Client: This site pairs helices with glycine-containing loop, so a binder must cover scattered hydrophobic side chains without stranding the polar groups between them. The target is a carboxymuconolactone decarboxylase family protein from an Ignavibacteria bacterium, and the binder is a nanobody.

Target: MNFKHNTAEIKGISRLASAIASDDLIKVRHEIENCITTVNLEMIYEAILQSYLFCGFPAVIETLRIFNELSGGYFKEKEKFDPDNFEARGIKNCRSIYKSNFDKLISNMERFSPDIKQWMIIEGYGKVMGRSGLNLLEREFVNVAVLSTRYYENQLYSHLKGCINNGAGKEEIEEVLYSLKGIAKARNIEQACELLHSFKPK

Starting nanobody: QVQLQESGGGLVQPGGSLRLSCIASGRTSGLYVIGWFRQVPGKERTFVSGINLDSDETYYVNSVKGRFTISRDRAKNTVYLQMNSLKPEDTAVYYCAARERKSAFNYWGQGTQVTVSS

The predicted pose of the binder on its target:
Amino acid sequence: MNFKHNTAEIKGISRLASAIASDDLIKVRHEIENCITTVNLEMIYEAILQSYLFCGFPAVIETLRIFNELSGGYFKEKEKFDPDNFEARGIKNCRSIYKSNFDKLISNMERFSPDIKQWMIIEGYGKVMGRSGLNLLEREFVNVAVLSTRYYENQLYSHLKGCINNGAGKEEIEEVLYSLKGIAKARNIEQACELLHSFKPK
Amino acid sequence: QVQLQESGGGLVQPGGSLRLSCIASGRTSGLYVIGWFRQVPGKERTFVSGINLDSDETYYVNSVKGRFTISRDRAKNTVYLQMNSLKPEDTAVYYCAARERKSAFNYWGQGTQVTVSS
Repeated sequence: MNFKHNTAEIKGISRLASAIASDDLIKVRHEIENCITTVNLEMIYEAILQSYLFCGFPAVIETLRIFNELSGGYFKEKEKFDPDNFEARGIKNCRSIYKSNFDKLISNMERFSPDIKQWMIIEGYGKVMGRSGLNLLEREFVNVAVLSTRYYENQLYSHLKGCINNGAGKEEIEEVLYSLKGIAKARNIEQACELLHSFKPK
Repeated sequence: QVQLQESGGGLVQPGGSLRLSCIASGRTSGLYVIGWFRQVPGKERTFVSGINLDSDETYYVNSVKGRFTISRDRAKNTVYLQMNSLKPEDTAVYYCAARERKSAFNYWGQGTQVTVSS
């Protein structure tokens, strides 16, 4: 198992990421209240930060405000900010997620926008997903939770594959998807599970 | 080990006041936040107020701001929750809880009942 933390903690941060993606601060508050008694606060913090890649700064800033209130003030020592390392780290992480599909992904993104390709690698996979506190598989579950809520099927497909490529079983992924009940739309969860089950055994 | 002991609960009329106390003992040097949660039967525990032991910064949920005040006595390792202008919806079991810098709230008292009733 590639989880750094137990499955209950992964479900907790996944439900929180889904709540952030739903744009419902009442749900966000509720999920933080649940998490602060059961989940390592560093995991909560890192999940909130990573969510800005999909949800933007305003949603994450408001979530951090609530988290600070309910935790009684969380502090993580500032992680070393080393922009020169972000591209190499981003390529490594992106290869781990996409495996044999990496070159095709890069080629397609270059065709769409060399800028978005560069930002994906440097900012997304390098700066953010390369941070400590969550490993790459745990970070993929945060992405899956967001993408199951703001349903973008192509990106969800890729990150579900990323979970498998980083050692999660379909049953583990399905458990996390079902844990989003009451936050993500039931139809989205059903469609995400159907998508997961469409993956060919190999 | 860390032990938390609450006291000060009771029955009070709406508009009244109570002061809860939480005494921390044992290996308390690693604690970062001490605070109060409350629980209504059949519901989950919810955060009420907390105090950061390094900065003395205080935190409150919106429903108690202006009515509740958290404070501490460093010499006695005691945290207080002064609850004023109490309402029937404040009725709950109140738990003292504590956490270290990176952990969840892992240390809990036994709880003290607060009942606000006419």

Consultant: The structures and the effects of edits are inferred from predictions, not measured. Numbering is sequential along each chain, with no antibody scheme. The binder's CDR3 lies against target Ile36 to Leu41 and Ser71, its CDR2 covers target Asn68 to Gly73, and its framework aromatics meet target Ile36, Thr37 and Leu70. Each step edits the parent, the best nanobody so far, and is compared with it.

Client: Judge the variant with Asn52 to Ser, Arg101 to Tyr and Phe105 to Met: does predicted binding drop?

Consultant: Yes, sharply. In the parent, Asn52 hydrogen-bonds to the backbone of target Gly72, Phe105 rests on target Ile36 and Ser71, and Arg101 is peripheral. The variant cannot be placed reliably. Serine's shorter reach or the missing ring at 105 may be responsible.

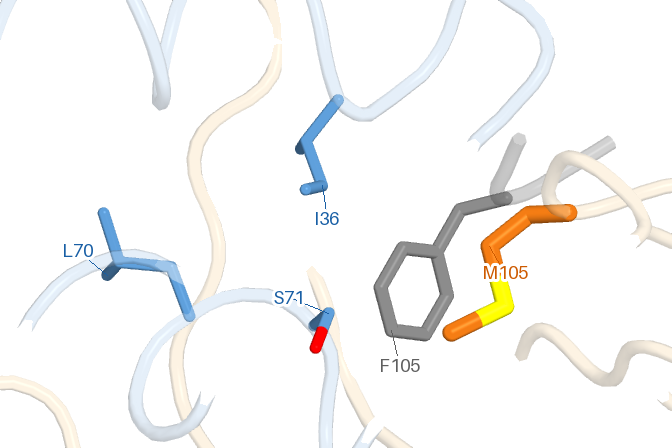
Phe105 to Met is shown with the old side chain gray, the new one orange, and target Ile36, Leu70 and Ser71 blue. The close-ups each come from a single predicted structure, whose polar contacts are dashed; some don't hold up in repeat predictions, and the text doesn't count them.

Client: True or false: with Tyr59 to Val and Arg99 to Trp, the nanobody is predicted to bind less tightly than the parent.

Consultant: True, far less tightly, and its position is uncertain. The parent's Tyr59 spans target Asn68, Glu69, Gly72 and Gly73, while its Arg99 hydrogen-bonds to the target backbone at Ser71 and Gly73. Valine probably covers too little, and rigid tryptophan is unlikely to reproduce arginine's bonds.

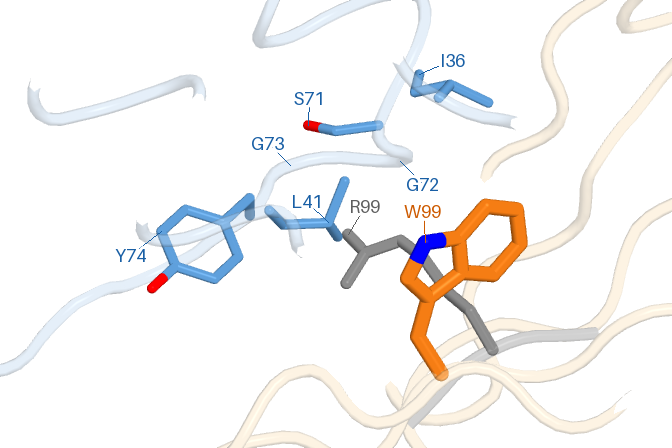
Arg99 to Trp is shown near target Leu41, Ser71 and Gly73.

Client: How do Tyr32 to Leu and Lys102 to Ile affect the computed favourability of binding?

Consultant: It goes down steeply, leaving no dependable binding geometry. The parent's Tyr32 only grazes target Gly73 and Phe75, and its Lys102 bonds to target Leu41 backbone to backbone, as isoleucine also could. These contacts do not explain the loss.

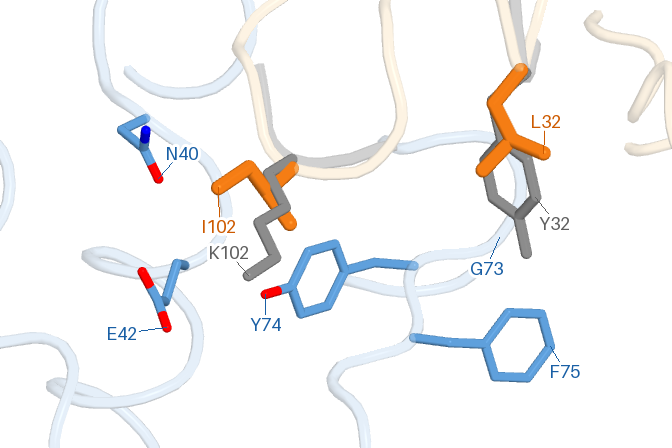
Lys102 to Ile and Tyr32 to Leu appear with target Asn40, Glu42, Gly73 and Phe75.

Client: Judge Tyr59 to Phe with Phe105 to Val: does modelled binding drop?

Consultant: Yes, heavily, and the new contacts are unresolved. Binder position 59 loses just a hydroxyl, whereas 105 loses the ring lying on target Ile36 and Ser71. Valine is the likelier cause, though this step cannot separate the edits.

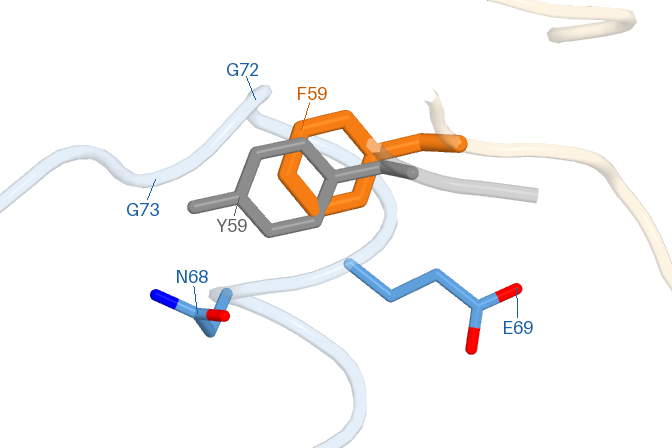
Tyr59 to Phe appears beside target Asn68, Glu69, Gly72 and Gly73.

Client: True or false: Tyr32 to Phe, Lys102 to Asp and Asn106 to Asp loosen predicted binding.

Consultant: True, greatly, with no trustworthy placement. The parent's Tyr32 and Asn106 hardly reach the target, and its Lys102 bonds through the backbone. Added negative charge near target Glu42 could be repulsive, but that is an inference.

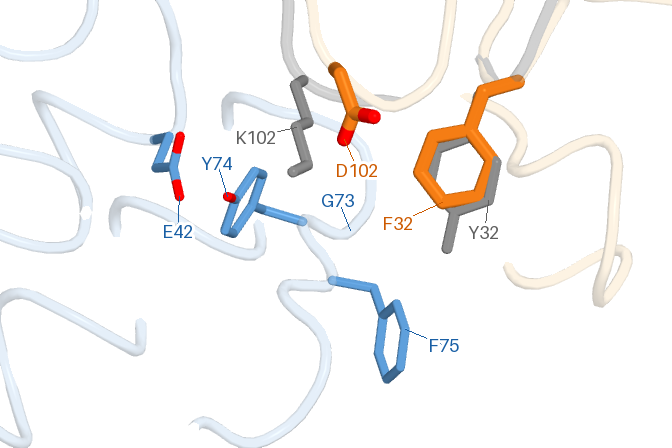
Lys102 to Asp and Tyr32 to Phe are overlaid on the parent's pose near target Glu42, Gly73 and Phe75.

Client: How is the expected favourability of binding affected by Arg99 to Lys, Ser103 to Gly and Phe105 to Ser?

Consultant: It falls a long way, and no clear complex emerges. Lysine keeps the charge but lacks arginine's branched hydrogen-bond donor, serine cannot cover target Ile36 as a ring does, and glycine may loosen CDR3. Any of these could contribute.

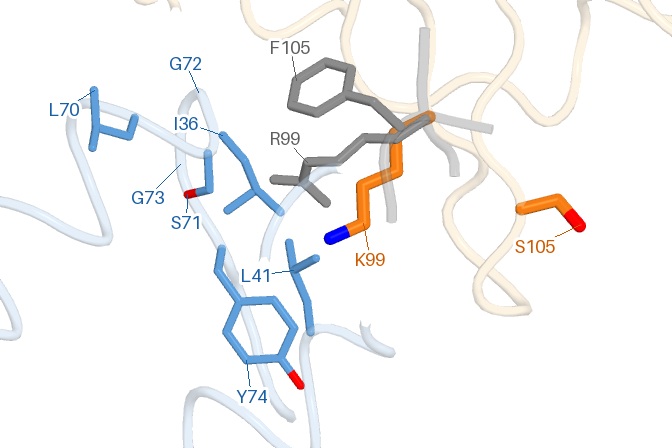
Arg99 to Lys and Phe105 to Ser are overlaid on the parent's pose near target Ile36, Leu41 and Ser71.

Client: Judge Tyr59 to Thr with Lys102 to Phe: does predicted binding drop?

Consultant: Yes, by a lot. Binder Phe102 keeps the backbone bond to target Leu41, adds one to Asn40, and leans on target Glu42, Tyr74 and Lys76. Binder Thr59, however, retains only target Gly72 from the patch tyrosine covers. That loss may outweigh the new contacts. The starting design remains the parent.

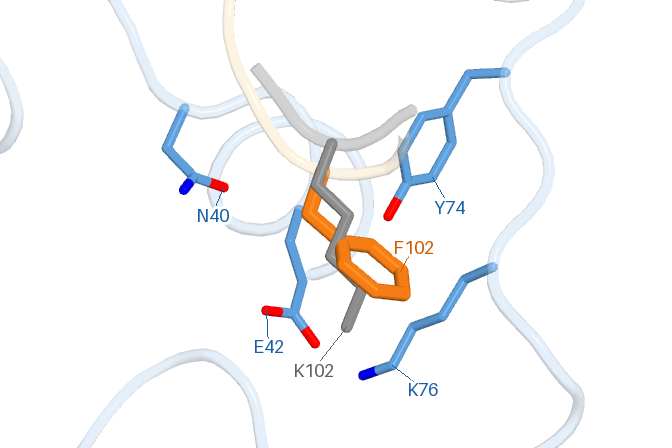
Lys102 to Phe is shown among target Asn40, Glu42, Tyr74 and Lys76.

Client: True or false: the variant with Tyr32 to His, Tyr59 to Trp and Phe105 to Tyr binds less tightly in the prediction.

Consultant: False; it is predicted to bind more tightly and becomes the parent. Binder Tyr105 keeps its packing and backbone bond with target Ile36 and gains a hydrogen bond to the backbone of target Leu70, presumably through its hydroxyl. Binder Trp59 covers target Glu69, Gly72 and Gly73, while His32 stays marginal. In the framework, Glu44 and Phe47 gain hydrogen bonds to target His30 and Glu33 respectively, though Phe37 leaves target Thr37. The added hydroxyl is a plausible contributor, but no edit is isolated.

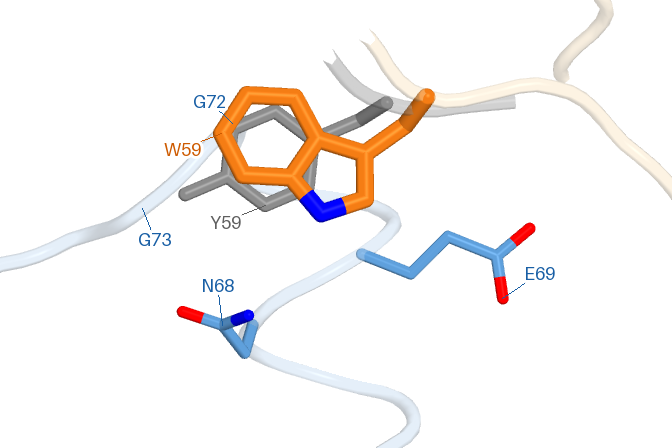
Tyr59 to Trp appears beside target Asn68, Glu69, Gly72 and Gly73.

Client: What do Arg99 to Lys and Ala104 to Asp do to the computed favourability of binding?

Consultant: It goes down sharply, and the variant has no convincing placement. The parent's Ala104 sits against target Thr37 and Thr38, where burying a carboxylate would probably be costly. Lysine may also miss arginine's bond to the backbone of target Ser71.

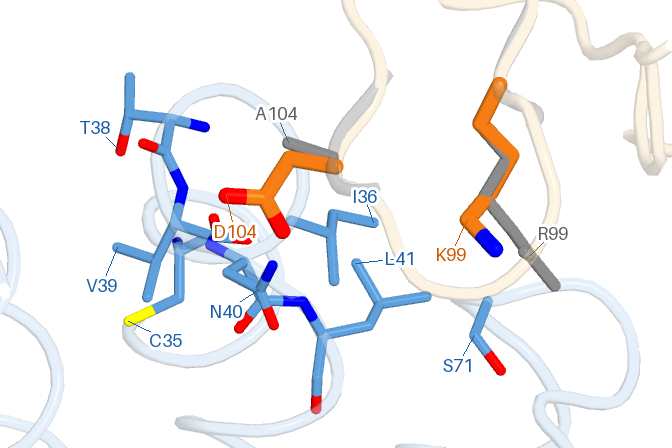
Arg99 to Lys and Ala104 to Asp are overlaid on the parent's pose near target Thr38, Leu41 and Ser71.

Client: Judge Val33 to Leu, Trp59 to His and Tyr105 to Phe together: does modelled binding drop?

Consultant: Yes, steeply. Binder Leu33 still meets target Gly72, and His59 bonds to that glycine's backbone but gives up packing against target Glu69. Binder Asn52 loses its bond to the same glycine. Binder Phe105 loses the bonds to target Ile36 and Leu70 and merely brushes the surface. Since Phe105 packs well in the starting design, the combination may be shifting the whole interface.

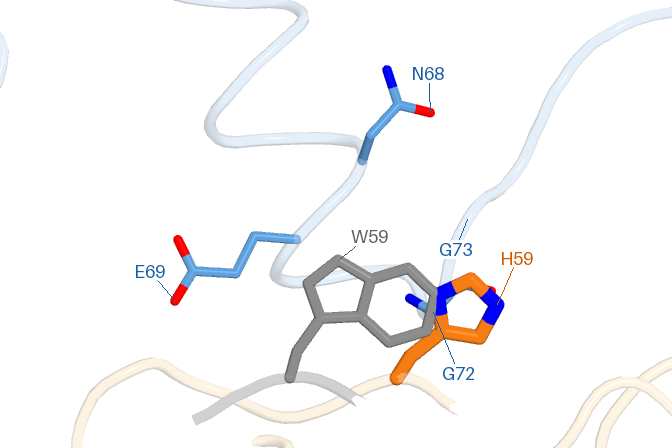
Trp59 to His appears beside target Asn68, Glu69, Gly72 and Gly73.

Client: True or false: Ser103 to Gly with Tyr105 to Asn gives weaker predicted binding than the parent.

Consultant: True, much weaker, with the geometry left in doubt. Asparagine can hydrogen-bond but is probably too short to cover target Ile36 and reach Leu70. Binder Ser103 only skims target Leu41, so any cost of glycine may lie in loop flexibility.

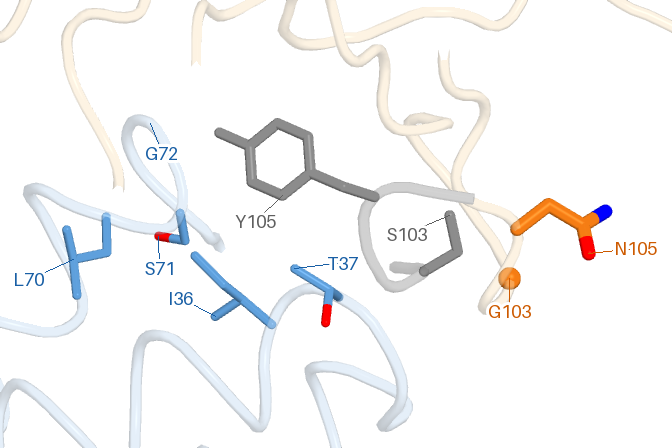
Tyr105 to Asn and Ser103 to Gly are overlaid on the parent's pose near target Ile36, Thr37 and Leu70.

Client: How does the expected favourability of binding respond to Trp59 to Phe, Arg101 to Ser and Tyr105 to Trp?

Consultant: It goes far down, and the new contacts cannot be trusted. Binder position 59 stays aromatic, and the parent's Arg101 scarcely meets target Tyr74. Tryptophan at 105 may be too bulky and lacks tyrosine's hydroxyl for target Leu70, although the other edits could share the blame.

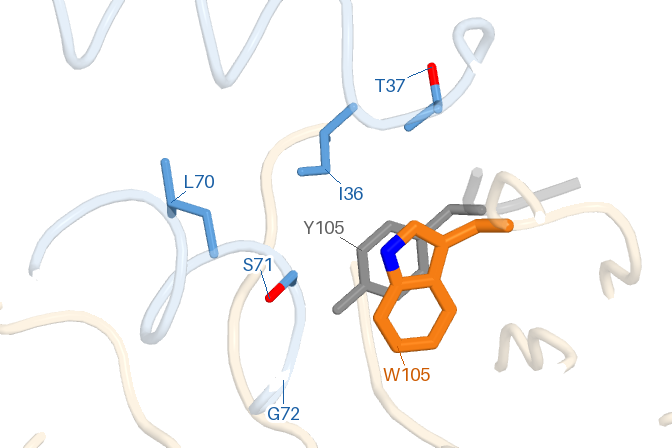
Tyr105 to Trp is shown near target Ile36, Leu70 and Ser71.

Client: Judge His32 to Glu with Trp59 to Phe: does predicted binding drop?

Consultant: No, it climbs, and both edits pass into the parent. Binder Phe59 regains target Asn68 while keeping Glu69, Gly72 and Gly73. Glycines leave the backbone exposed, which may suit a flat ring. Binder Phe37 returns to target Thr37, and binder Tyr105 now rests on target Ser71. The binder's Glu32 makes only glancing contact, but its contribution cannot be excluded.

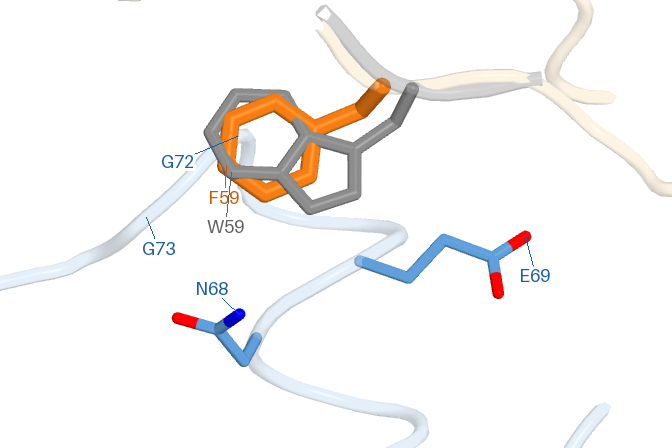
Trp59 to Phe appears beside target Asn68, Glu69, Gly72 and Gly73.

Client: True or false: Arg99 to Phe, Ser103 to Glu and Ala104 to Val weaken modelled binding.

Consultant: True, severely, and no reliable arrangement appears. A phenyl ring cannot replace arginine's hydrogen bond to target Ser71. Branched valine may crowd target Thr37 and Thr38, and glutamate puts a charge near the target's hydrophobic Leu41.

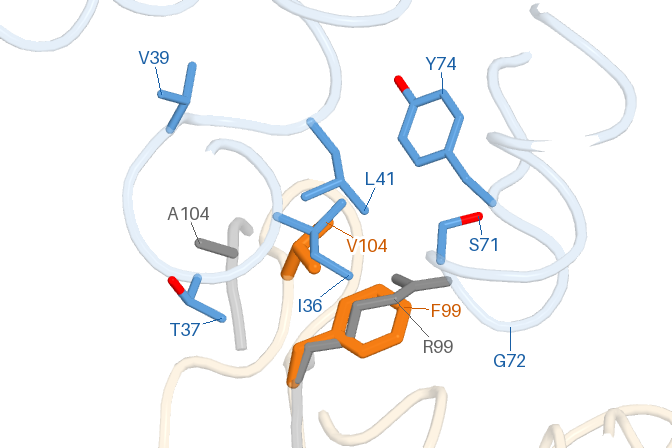
Ala104 to Val and Arg99 to Phe are overlaid on the parent's pose near target Thr37, Leu41 and Ser71.

Client: How is the computed favourability of binding affected by Phe59 to Gln and Ala104 to Gln?

Consultant: It goes down, so the parent stays. Binder Gln104 keeps target Thr37 and Thr38 and adds Val39, so a longer side chain can fit. Binder Gln59 loses target Asn68 and Gly73, and the binder's Asn52 and Phe47 lose their hydrogen bonds. Removing the ring may unsettle CDR2.

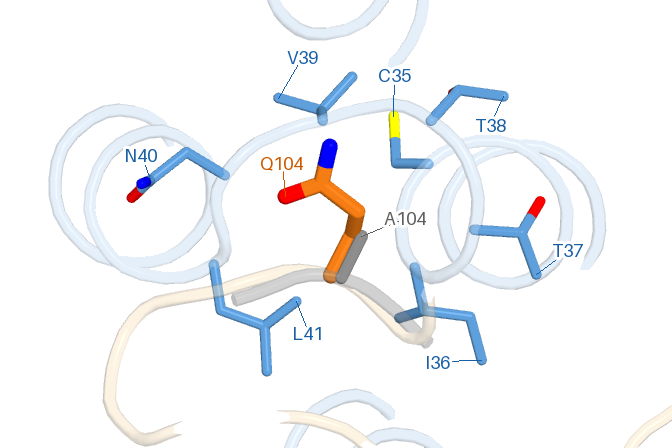
Ala104 to Gln is shown near target Thr37, Thr38 and Val39.

Client: Judge Phe59 to Leu, Arg99 to Val and Ala104 to Met: does predicted binding drop?

Consultant: Yes, drastically, with no credible placement. Leucine lacks a flat face for the target's glycines, valine's side chain cannot bond to target Ser71, and methionine needs more room than alanine. Extra hydrophobicity apparently does not compensate.

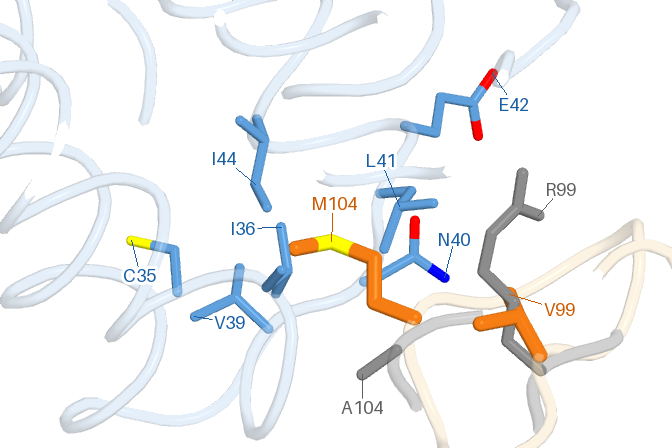
Ala104 to Met and Arg99 to Val are overlaid on the parent's pose near target Ile36, Val39 and Leu41.

Client: Which design is best overall?

Consultant: The one that differs from the start by Tyr32 to Glu, Tyr59 to Phe and Phe105 to Tyr. It is predicted to bind far better than the start, with a confidently modelled interface.

Final nanobody: QVQLQESGGGLVQPGGSLRLSCIASGRTSGLEVIGWFRQVPGKERTFVSGINLDSDETFYVNSVKGRFTISRDRAKNTVYLQMNSLKPEDTAVYYCAARERKSAYNYWGQGTQVTVSS

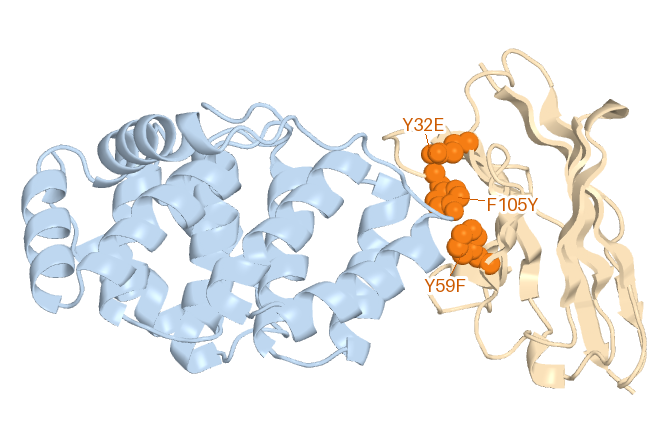
The final complex shows the target in pale blue and the binder in pale orange, with side chains that differ from the start as orange spheres.

Client: What does this target want from a binder?

Consultant: The predictions favor flat rings and hydrogen bonds to exposed backbone, though every step combines edits, so individual preferences are inferred. At binder position 59, they favor a hydrophobic aromatic over target Asn68 to Gly73, with phenylalanine in the best design. At 105, they favor tyrosine, which covers target Ile36 and bonds to the backbone of Leu70 and Ser71.

They also favor keeping the binder's Arg99 for target Leu41 and Ser71, its Asn52 and Val33 for target Gly72, its compact Ala104 against the threonines, and its Lys102, whose backbone pairs with target Leu41. Framework Phe37, Phe47 and Trp108 complete the packing, while peripheral position 32 accepts varied chemistry. The edits to avoid, on these predictions, are replacing Arg99, putting small, aliphatic or strongly polar side chains at 59 or 105, enlarging 105 to tryptophan, and adding acidic residues to CDR3.